Designing an antibody Fv against an anti-sigma factor antagonist

The target is an anti-sigma factor antagonist from Desulfacinum, or possibly one domain of it.

Target sequence: MGIRLDWNEDGAVSVAIEGRLDLETVPGIRKELLKAFKKRRPTEVVVDLEGIGRMDTAGVALLVELRNLVSGKGGSWRLERVSESVMKMLELARLDILADAGADHGRN

Starting heavy and light chains, each numbered sequentially: VH: QVQLVQSGAEVKKPGASVKVSCKASGYTFAIFFMNWVRQAPGQGLEWMGLILPLIGTTNYAQKLQGRVTMTTDTSTSTAYMELRSLRSDDTAVYYCARLDDDFMLDYWGQGTLVTVSS VL: DIQMTQSPSSLSASVGDRVTITCKASQNLKDFVGWYQQKPGKAPKRLIYSVSNLASGVPSRFSGSGSGTEFTLTISNLQPEDFATYYCQQWYGLPATFGQGTKLEIK

All structures and binding outcomes here are computed predictions, and none has been checked by experiment.

Q: Light Phe32, in CDR-L1, packs against target Glu84 and Lys88. What does light Phe32Leu do?

A: Predicted affinity is about the same, so the parent sequence stays. Leucine keeps the Lys88 contact and lets go of Glu84, suggesting that an aromatic ring is not essential here.

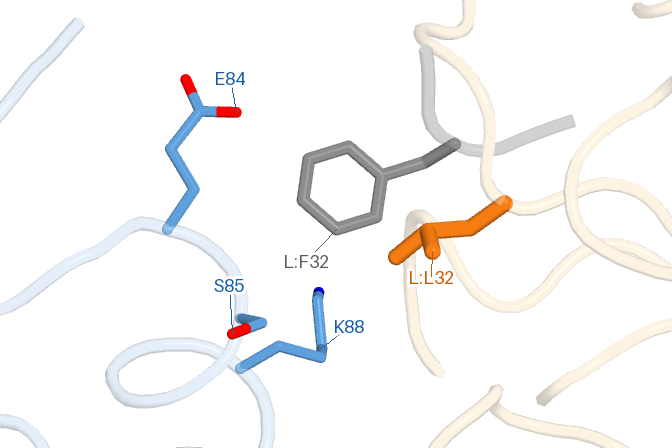
Light Phe32Leu near target Glu84, Ser85 and Lys88, with the old side chain gray, the new one orange and target residues blue. Only one of the repeated predictions is pictured each time, with dashes for its possible hydrogen bonds; the text goes by what most predictions agree on, which may be fewer bonds.

Q: Heavy Leu54, in CDR-H2, touches target Ala61, and heavy Asp101, in CDR-H3, lies against target Asp56. How do heavy Leu54Val and Asp101Tyr fare together?

A: This candidate is predicted to bind more tightly and becomes the parent sequence. Val54 still touches Ala61, now joined by heavy Ile55. Tyr101 packs against target Asp56, Thr57 and Met89 and hydrogen-bonds to Thr57, including its backbone. Trading an acid beside another acid for a ring that packs and bonds plausibly helps, though this pairing cannot separate the substitutions.

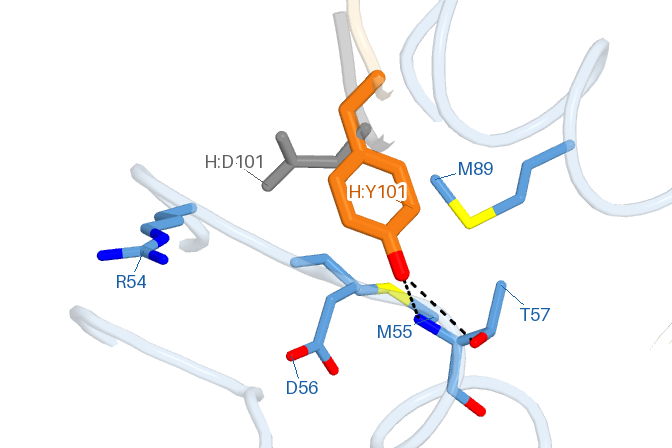
Heavy Asp101Tyr with target Arg54, Met55, Asp56, Thr57 and Met89.

Q: Light Tyr92, in CDR-L3, hydrogen-bonds through its backbone to target Lys88. What follows from light Tyr92Trp?

A: The ranking hardly moves, and tyrosine stays. The bond survives, and heavy Phe103 picks up target Met89. A backbone contact may simply care little which ring is attached.

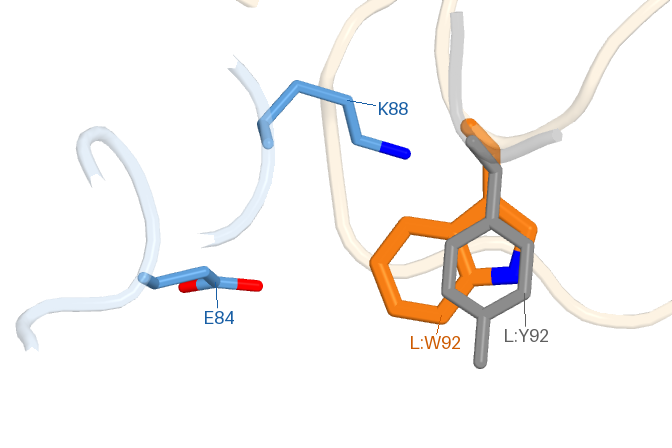
Light Tyr92Trp beside target Glu84 and Lys88.

Q: Heavy Thr57, in CDR-H2, packs on target Ala93 and hydrogen-bonds to its backbone. How does heavy Thr57Ser compare?

A: The model sees no real difference, so the parent sequence is kept. Serine retains the hydroxyl and both interactions, which suggests that threonine's methyl group adds little.

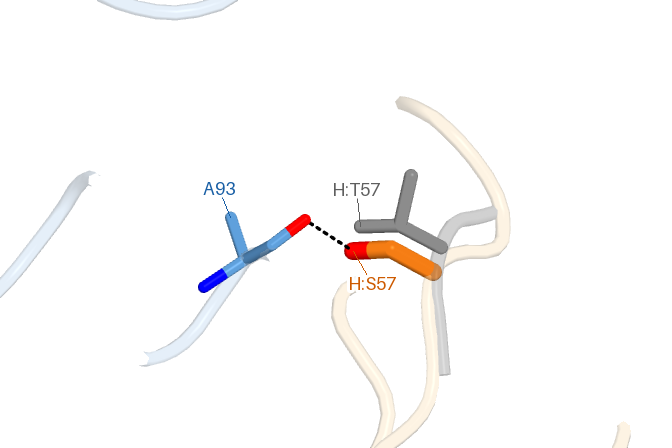
Heavy Thr57Ser next to target Ala93.

Q: Heavy Ile55, in CDR-H2, rests on target Ala61 and Leu95. What happens with heavy Ile55Ser?

A: It is a predicted loss, and isoleucine stays. Serine only grazes target Val64, and heavy Tyr101 loses its hydrogen bonds to target Thr57. A small polar side chain probably leaves this nonpolar patch poorly covered.

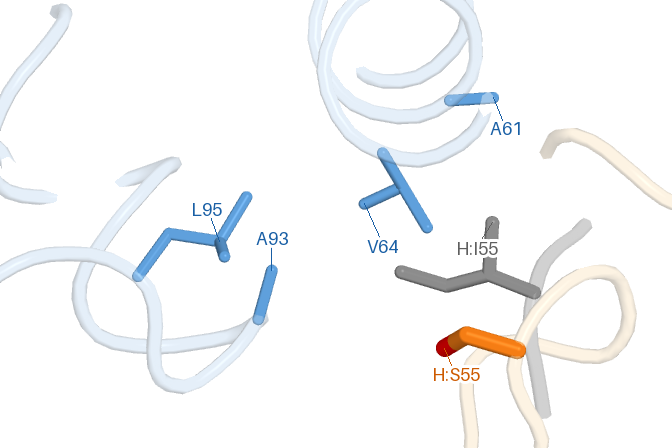
Heavy Ile55Ser among target Ala61, Val64, Ala93 and Leu95.

Q: Heavy Phe103, in CDR-H3, lies against Ser85, Lys88 and Leu92 on a helical stretch of the target. What is the effect of heavy Phe103Ala?

A: The candidate ranks lower and is set aside. Alanine makes no lasting contact, heavy Ile55 leaves target Ala61, and heavy Tyr101 again loses its hydrogen bonds. The ring seems both to cover the helix and to steady the surrounding interface.

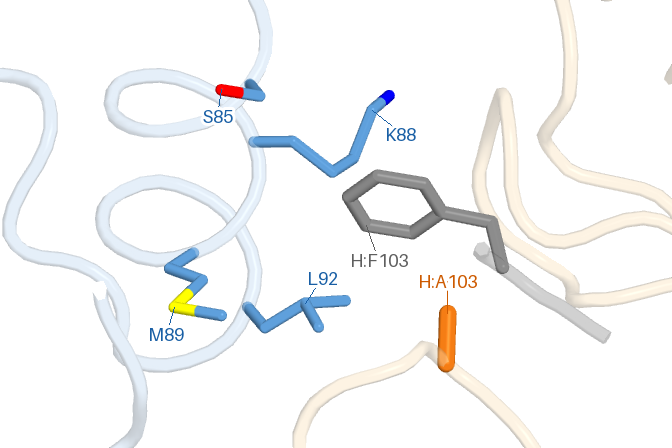
Heavy Phe103Ala with target Ser85, Lys88, Met89 and Leu92.

Q: Heavy Val54 touches target Ala61, while heavy Ile55 touches Ala61 and Leu95. What comes of combining heavy Val54Leu and Ile55Lys?

A: The pair is predicted to bind more weakly, so neither is kept. Leu54 only brushes target Thr57 and Ala61, and Lys55 finds no stable partner. A charge facing a nonpolar patch is a likely problem, consistent with the serine result, but the leucine may share the cost.

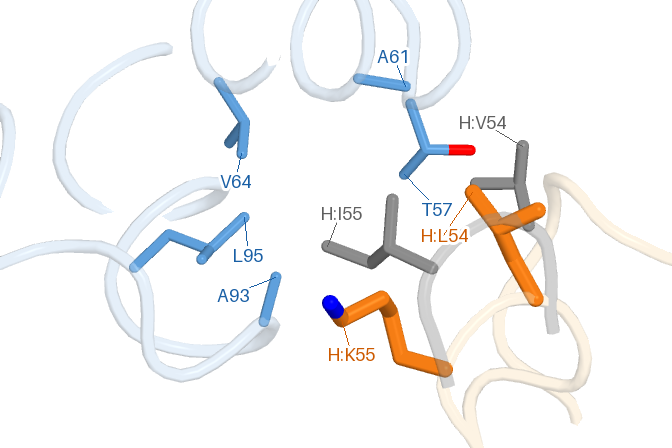
Heavy Ile55Lys and Val54Leu near target Thr57, Ala61, Val64, Ala93 and Leu95.

Q: What about heavy Phe103Arg, at the ring that meets target Ser85, Lys88 and Leu92?

A: Predicted affinity is lower, and phenylalanine remains. Arginine never settles on the target, heavy Leu50 loses target Leu92, and the heavy Tyr101 hydrogen bonds disappear. Taken with alanine, this suggests a need for nonpolar bulk. A positive charge near target Lys88 may also be unwelcome.

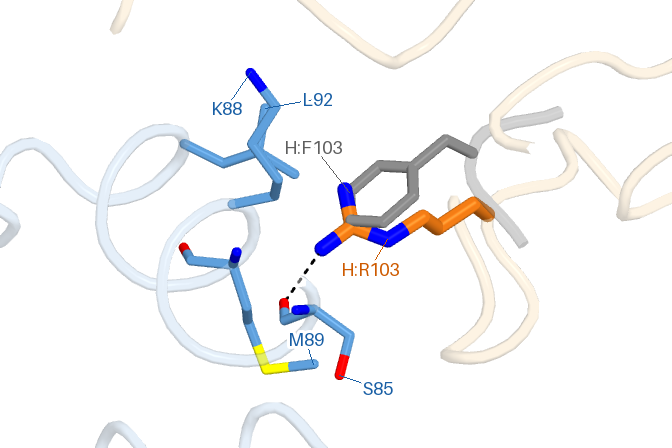
Heavy Phe103Arg facing target Ser85, Lys88, Met89 and Leu92.

Q: Heavy Leu50, in CDR-H2, packs on target Leu92, and light Phe32 on target Glu84 and Lys88. Where do heavy Leu50Asn and light Phe32Tyr lead?

A: By the model, this candidate is less likely to bind, and it is dropped. Asn50 scarcely reaches Leu92, Tyr32 keeps only Lys88, and heavy Tyr101 loses target Met89 and its bond to the target Thr57 backbone. Breaking up a leucine pair is a plausible cause, although the tyrosine may contribute.

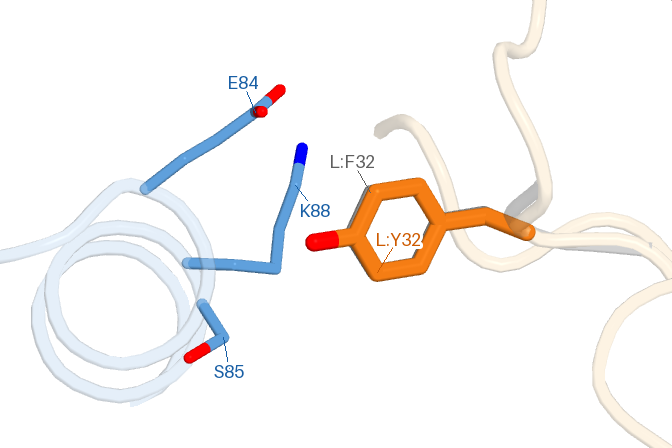
Light Phe32Tyr near target Glu84, Ser85 and Lys88, with the old binder laid onto the new pose.

Q: Heavy Leu52, in CDR-H2, sits against target Thr57. How does heavy Leu52Lys rank?

A: It ranks far lower, and leucine is retained. Lysine still touches Thr57, but heavy Ile31 loses target Ala58, and heavy Val54 and Ile55 both lose Ala61. Accommodating a long, charged side chain probably loosens the fit along this target helix.

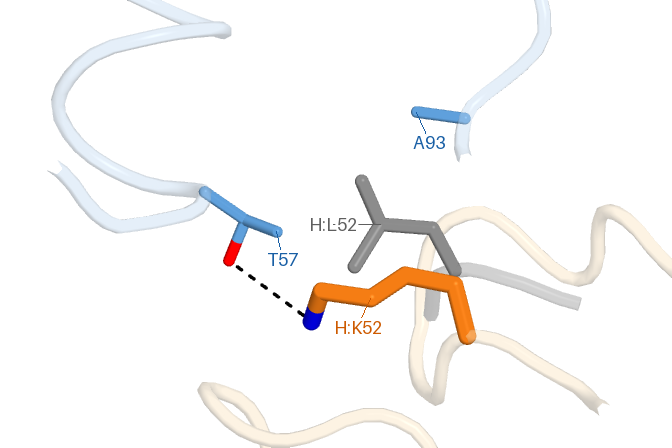
Heavy Leu52Lys with target Thr57 and Ala93.

Q: Heavy Phe33, in CDR-H1, packs against target Thr57, Leu92 and Ala93. What does heavy Phe33Tyr bring?

A: The result is a large predicted loss, so the parent sequence stands. Tyrosine keeps that packing and adds hydrogen bonds to the backbone of target Met89 and Ala93, while heavy Ile55 loses target Ala61. These contacts do not explain so large a drop. Perhaps the hydroxyl crowds a snug site or costs more to bury than its bonds repay.

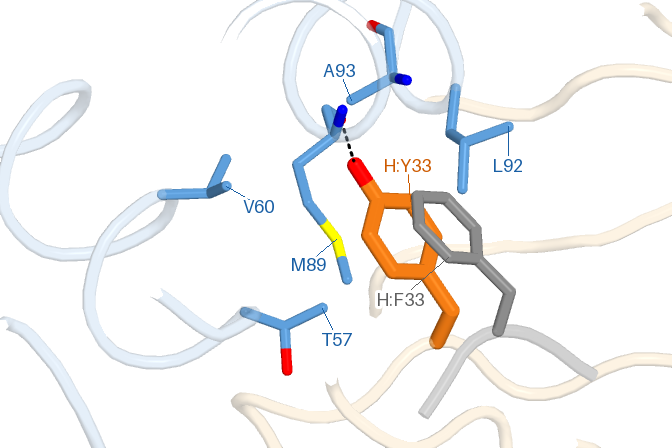
Heavy Phe33Tyr among target Thr57, Val60, Met89, Leu92 and Ala93.

Q: Light Lys30, in CDR-L1, forms a salt bridge with target Glu84. What if light Lys30Glu accompanies heavy Phe33Tyr, at the ring touching target Thr57, Leu92 and Ala93?

A: Predicted affinity is far below that of the parent sequence, and neither is adopted. The model cannot place this binder reliably, so there are no contacts to interpret. Glutamate might repel Glu84, but Phe33Tyr alone already brings a large predicted loss, leaving the charge reversal's share unknown.

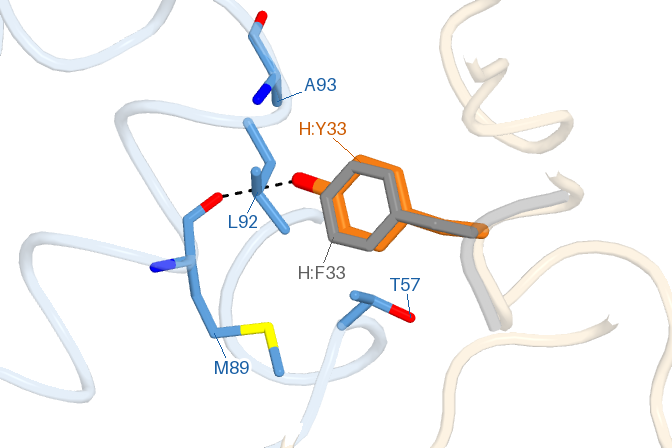
Heavy Phe33Tyr shown with target Thr57, Met89, Leu92 and Ala93.

Q: Heavy Ile31, in CDR-H1, packs on target Leu23 and Ala58, and its backbone bonds to target Thr57. The backbone of heavy Thr58 bonds to target Arg94. How do heavy Ile31Asp and Thr58Gln perform?

A: The candidate is expected to bind more weakly and is not kept. Both backbone bonds persist, but Asp31 gives up the packing, heavy Ile55 leaves target Ala61, and heavy Tyr101 loses its hydrogen bonds. Lost nonpolar contact at heavy 31 is the likelier cause, though neither substitution is tested alone.

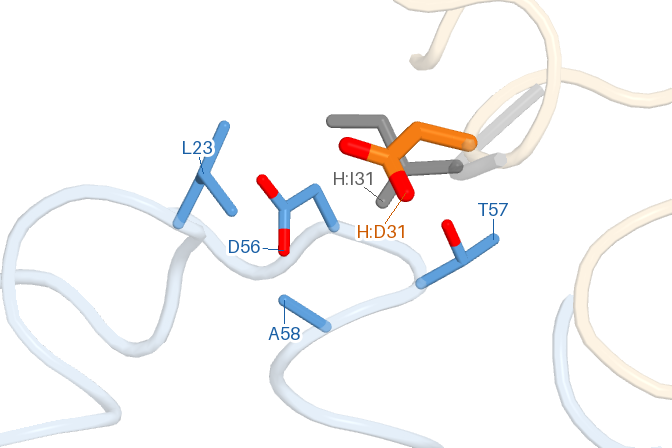
Heavy Ile31Asp near target Leu23, Asp56, Thr57 and Ala58.

Q: Light Phe32 still touches target Glu84 and Lys88. What does light Phe32Leu do now that the parent sequence carries heavy Val54 and Tyr101?

A: This time it ranks higher and joins the parent sequence. Leucine again keeps only Lys88, but light Trp91 gains a backbone hydrogen bond to that lysine. The smaller side chain may let CDR-L3 settle closer. Since the same substitution was neutral earlier, its benefit seems to depend on the rest of the binder.

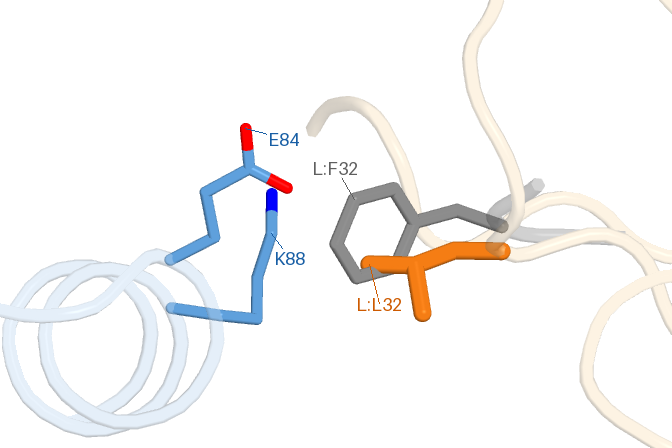
Light Phe32Leu alongside target Glu84 and Lys88.

Q: Heavy Tyr101 packs on target Asp56, Thr57 and Met89 and hydrogen-bonds to Thr57. What is the outcome of heavy Tyr101Asp?

A: The candidate is predicted to bind much more weakly, so tyrosine stays. Asp101 and neighboring heavy Asp102 form salt bridges with target Arg54, but Asp101 sits near the like charge of Asp56 and loses Thr57 and Met89. The salt bridges apparently cannot compensate. This isolated substitution supports tyrosine as a source of the earlier predicted gain with Leu54Val.

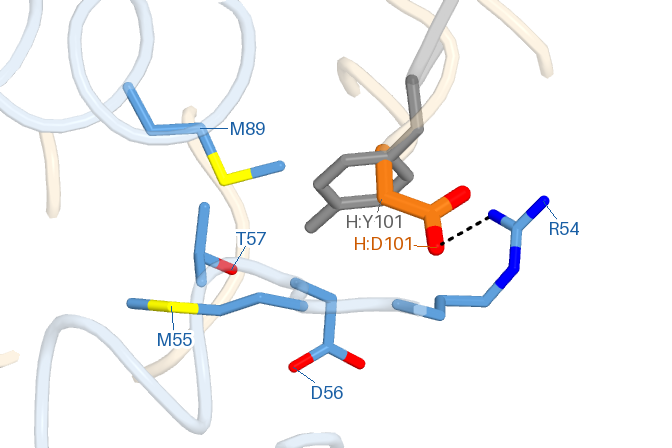
Heavy Tyr101Asp beside target Arg54, Met55, Asp56, Thr57 and Met89.

Q: Heavy Leu50 meets target Leu92, and heavy Tyr101 spans target Asp56, Thr57 and Met89. What do heavy Leu50Glu and Tyr101Gly do together?

A: They rank far lower, and both are discarded. Glu50 makes only glancing contact with Leu92, Gly101 merely skims the target, and light Trp91 loses its bond to target Lys88. Removing the ring and putting a charge beside a leucine could each be costly, and their shares cannot be separated.

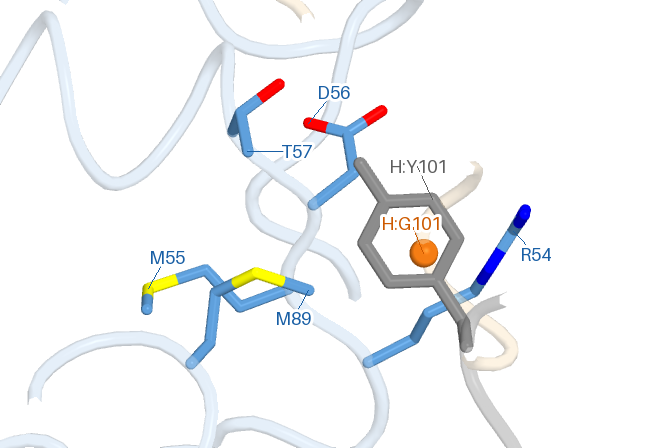
Heavy Tyr101Gly near target Arg54, Met55, Asp56, Thr57 and Met89.

Q: Light Trp91, in CDR-L3, packs on target Leu92 and bonds through its backbone to target Lys88. How does light Trp91Met fare?

A: It is a predicted gain and is carried forward. Methionine keeps the backbone bond but not the Leu92 packing. Heavy Phe33 gains target Met89, while heavy Asn59 loses a hydrogen bond to target Arg94. The contacts give no clear explanation, though a slimmer, flexible side chain may let its neighbors fit better.

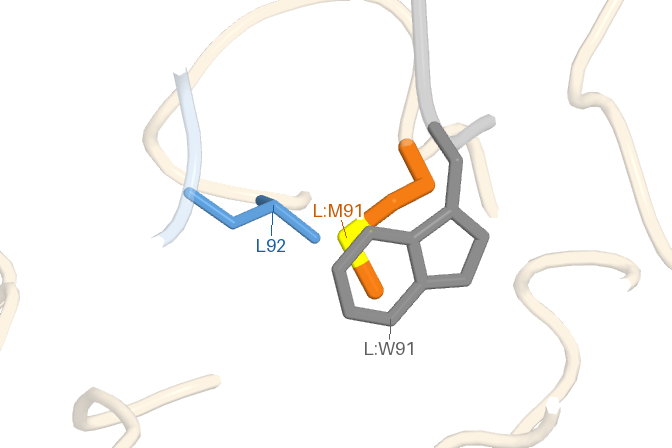
Light Trp91Met next to target Leu92.

That candidate is the best overall, carrying heavy Leu54Val and Asp101Tyr with light Phe32Leu and Trp91Met. It ranks far above the starting design, and its interface is predicted with confidence.

Final sequence: VH: QVQLVQSGAEVKKPGASVKVSCKASGYTFAIFFMNWVRQAPGQGLEWMGLILPVIGTTNYAQKLQGRVTMTTDTSTSTAYMELRSLRSDDTAVYYCARLDYDFMLDYWGQGTLVTVSS VL: DIQMTQSPSSLSASVGDRVTITCKASQNLKDLVGWYQQKPGKAPKRLIYSVSNLASGVPSRFSGSGSGTEFTLTISNLQPEDFATYYCQQMYGLPATFGQGTKLEIK

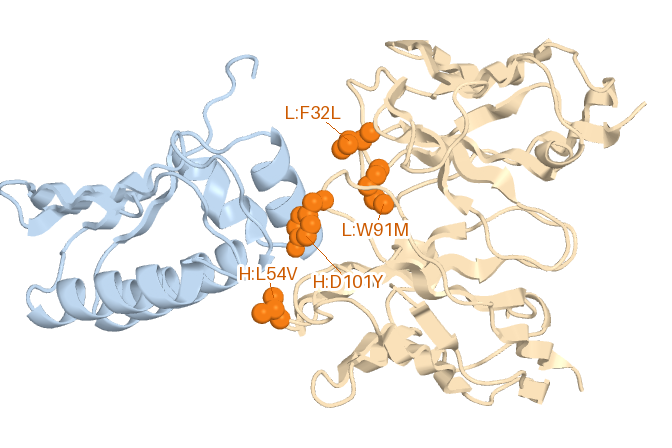
The whole final complex, with the target pale blue, the binder pale orange and the side chains that differ from the start as orange spheres.

The predictions favor a largely nonpolar grip on the target's helices, carried mostly by the heavy chain. They favor phenylalanine at heavy 33, against target Thr57, Met89, Leu92 and Ala93, and at heavy 103, along target Ser85 to Leu92. At heavy 101 they favor tyrosine, which both packs and hydrogen-bonds at target Thr57. Aliphatic side chains suit heavy 52 and 55, by target Thr57 and Ala61, and probably heavy 31, 50 and 54, which change only in pairs.

In the light chain, the model prefers leucine at 32 and methionine at 91 to the original rings in this background, with Lys30 left facing target Glu84. Contacts made through a backbone or a small hydroxyl look more tolerant, as at light 92 and heavy 57.

The predictions argue against charged or small polar residues on the nonpolar patches, alanine or arginine at heavy 103, an acid at heavy 101, and a hydroxyl on the heavy 33 ring. New hydrogen bonds or salt bridges alone do not ensure a predicted gain on this target.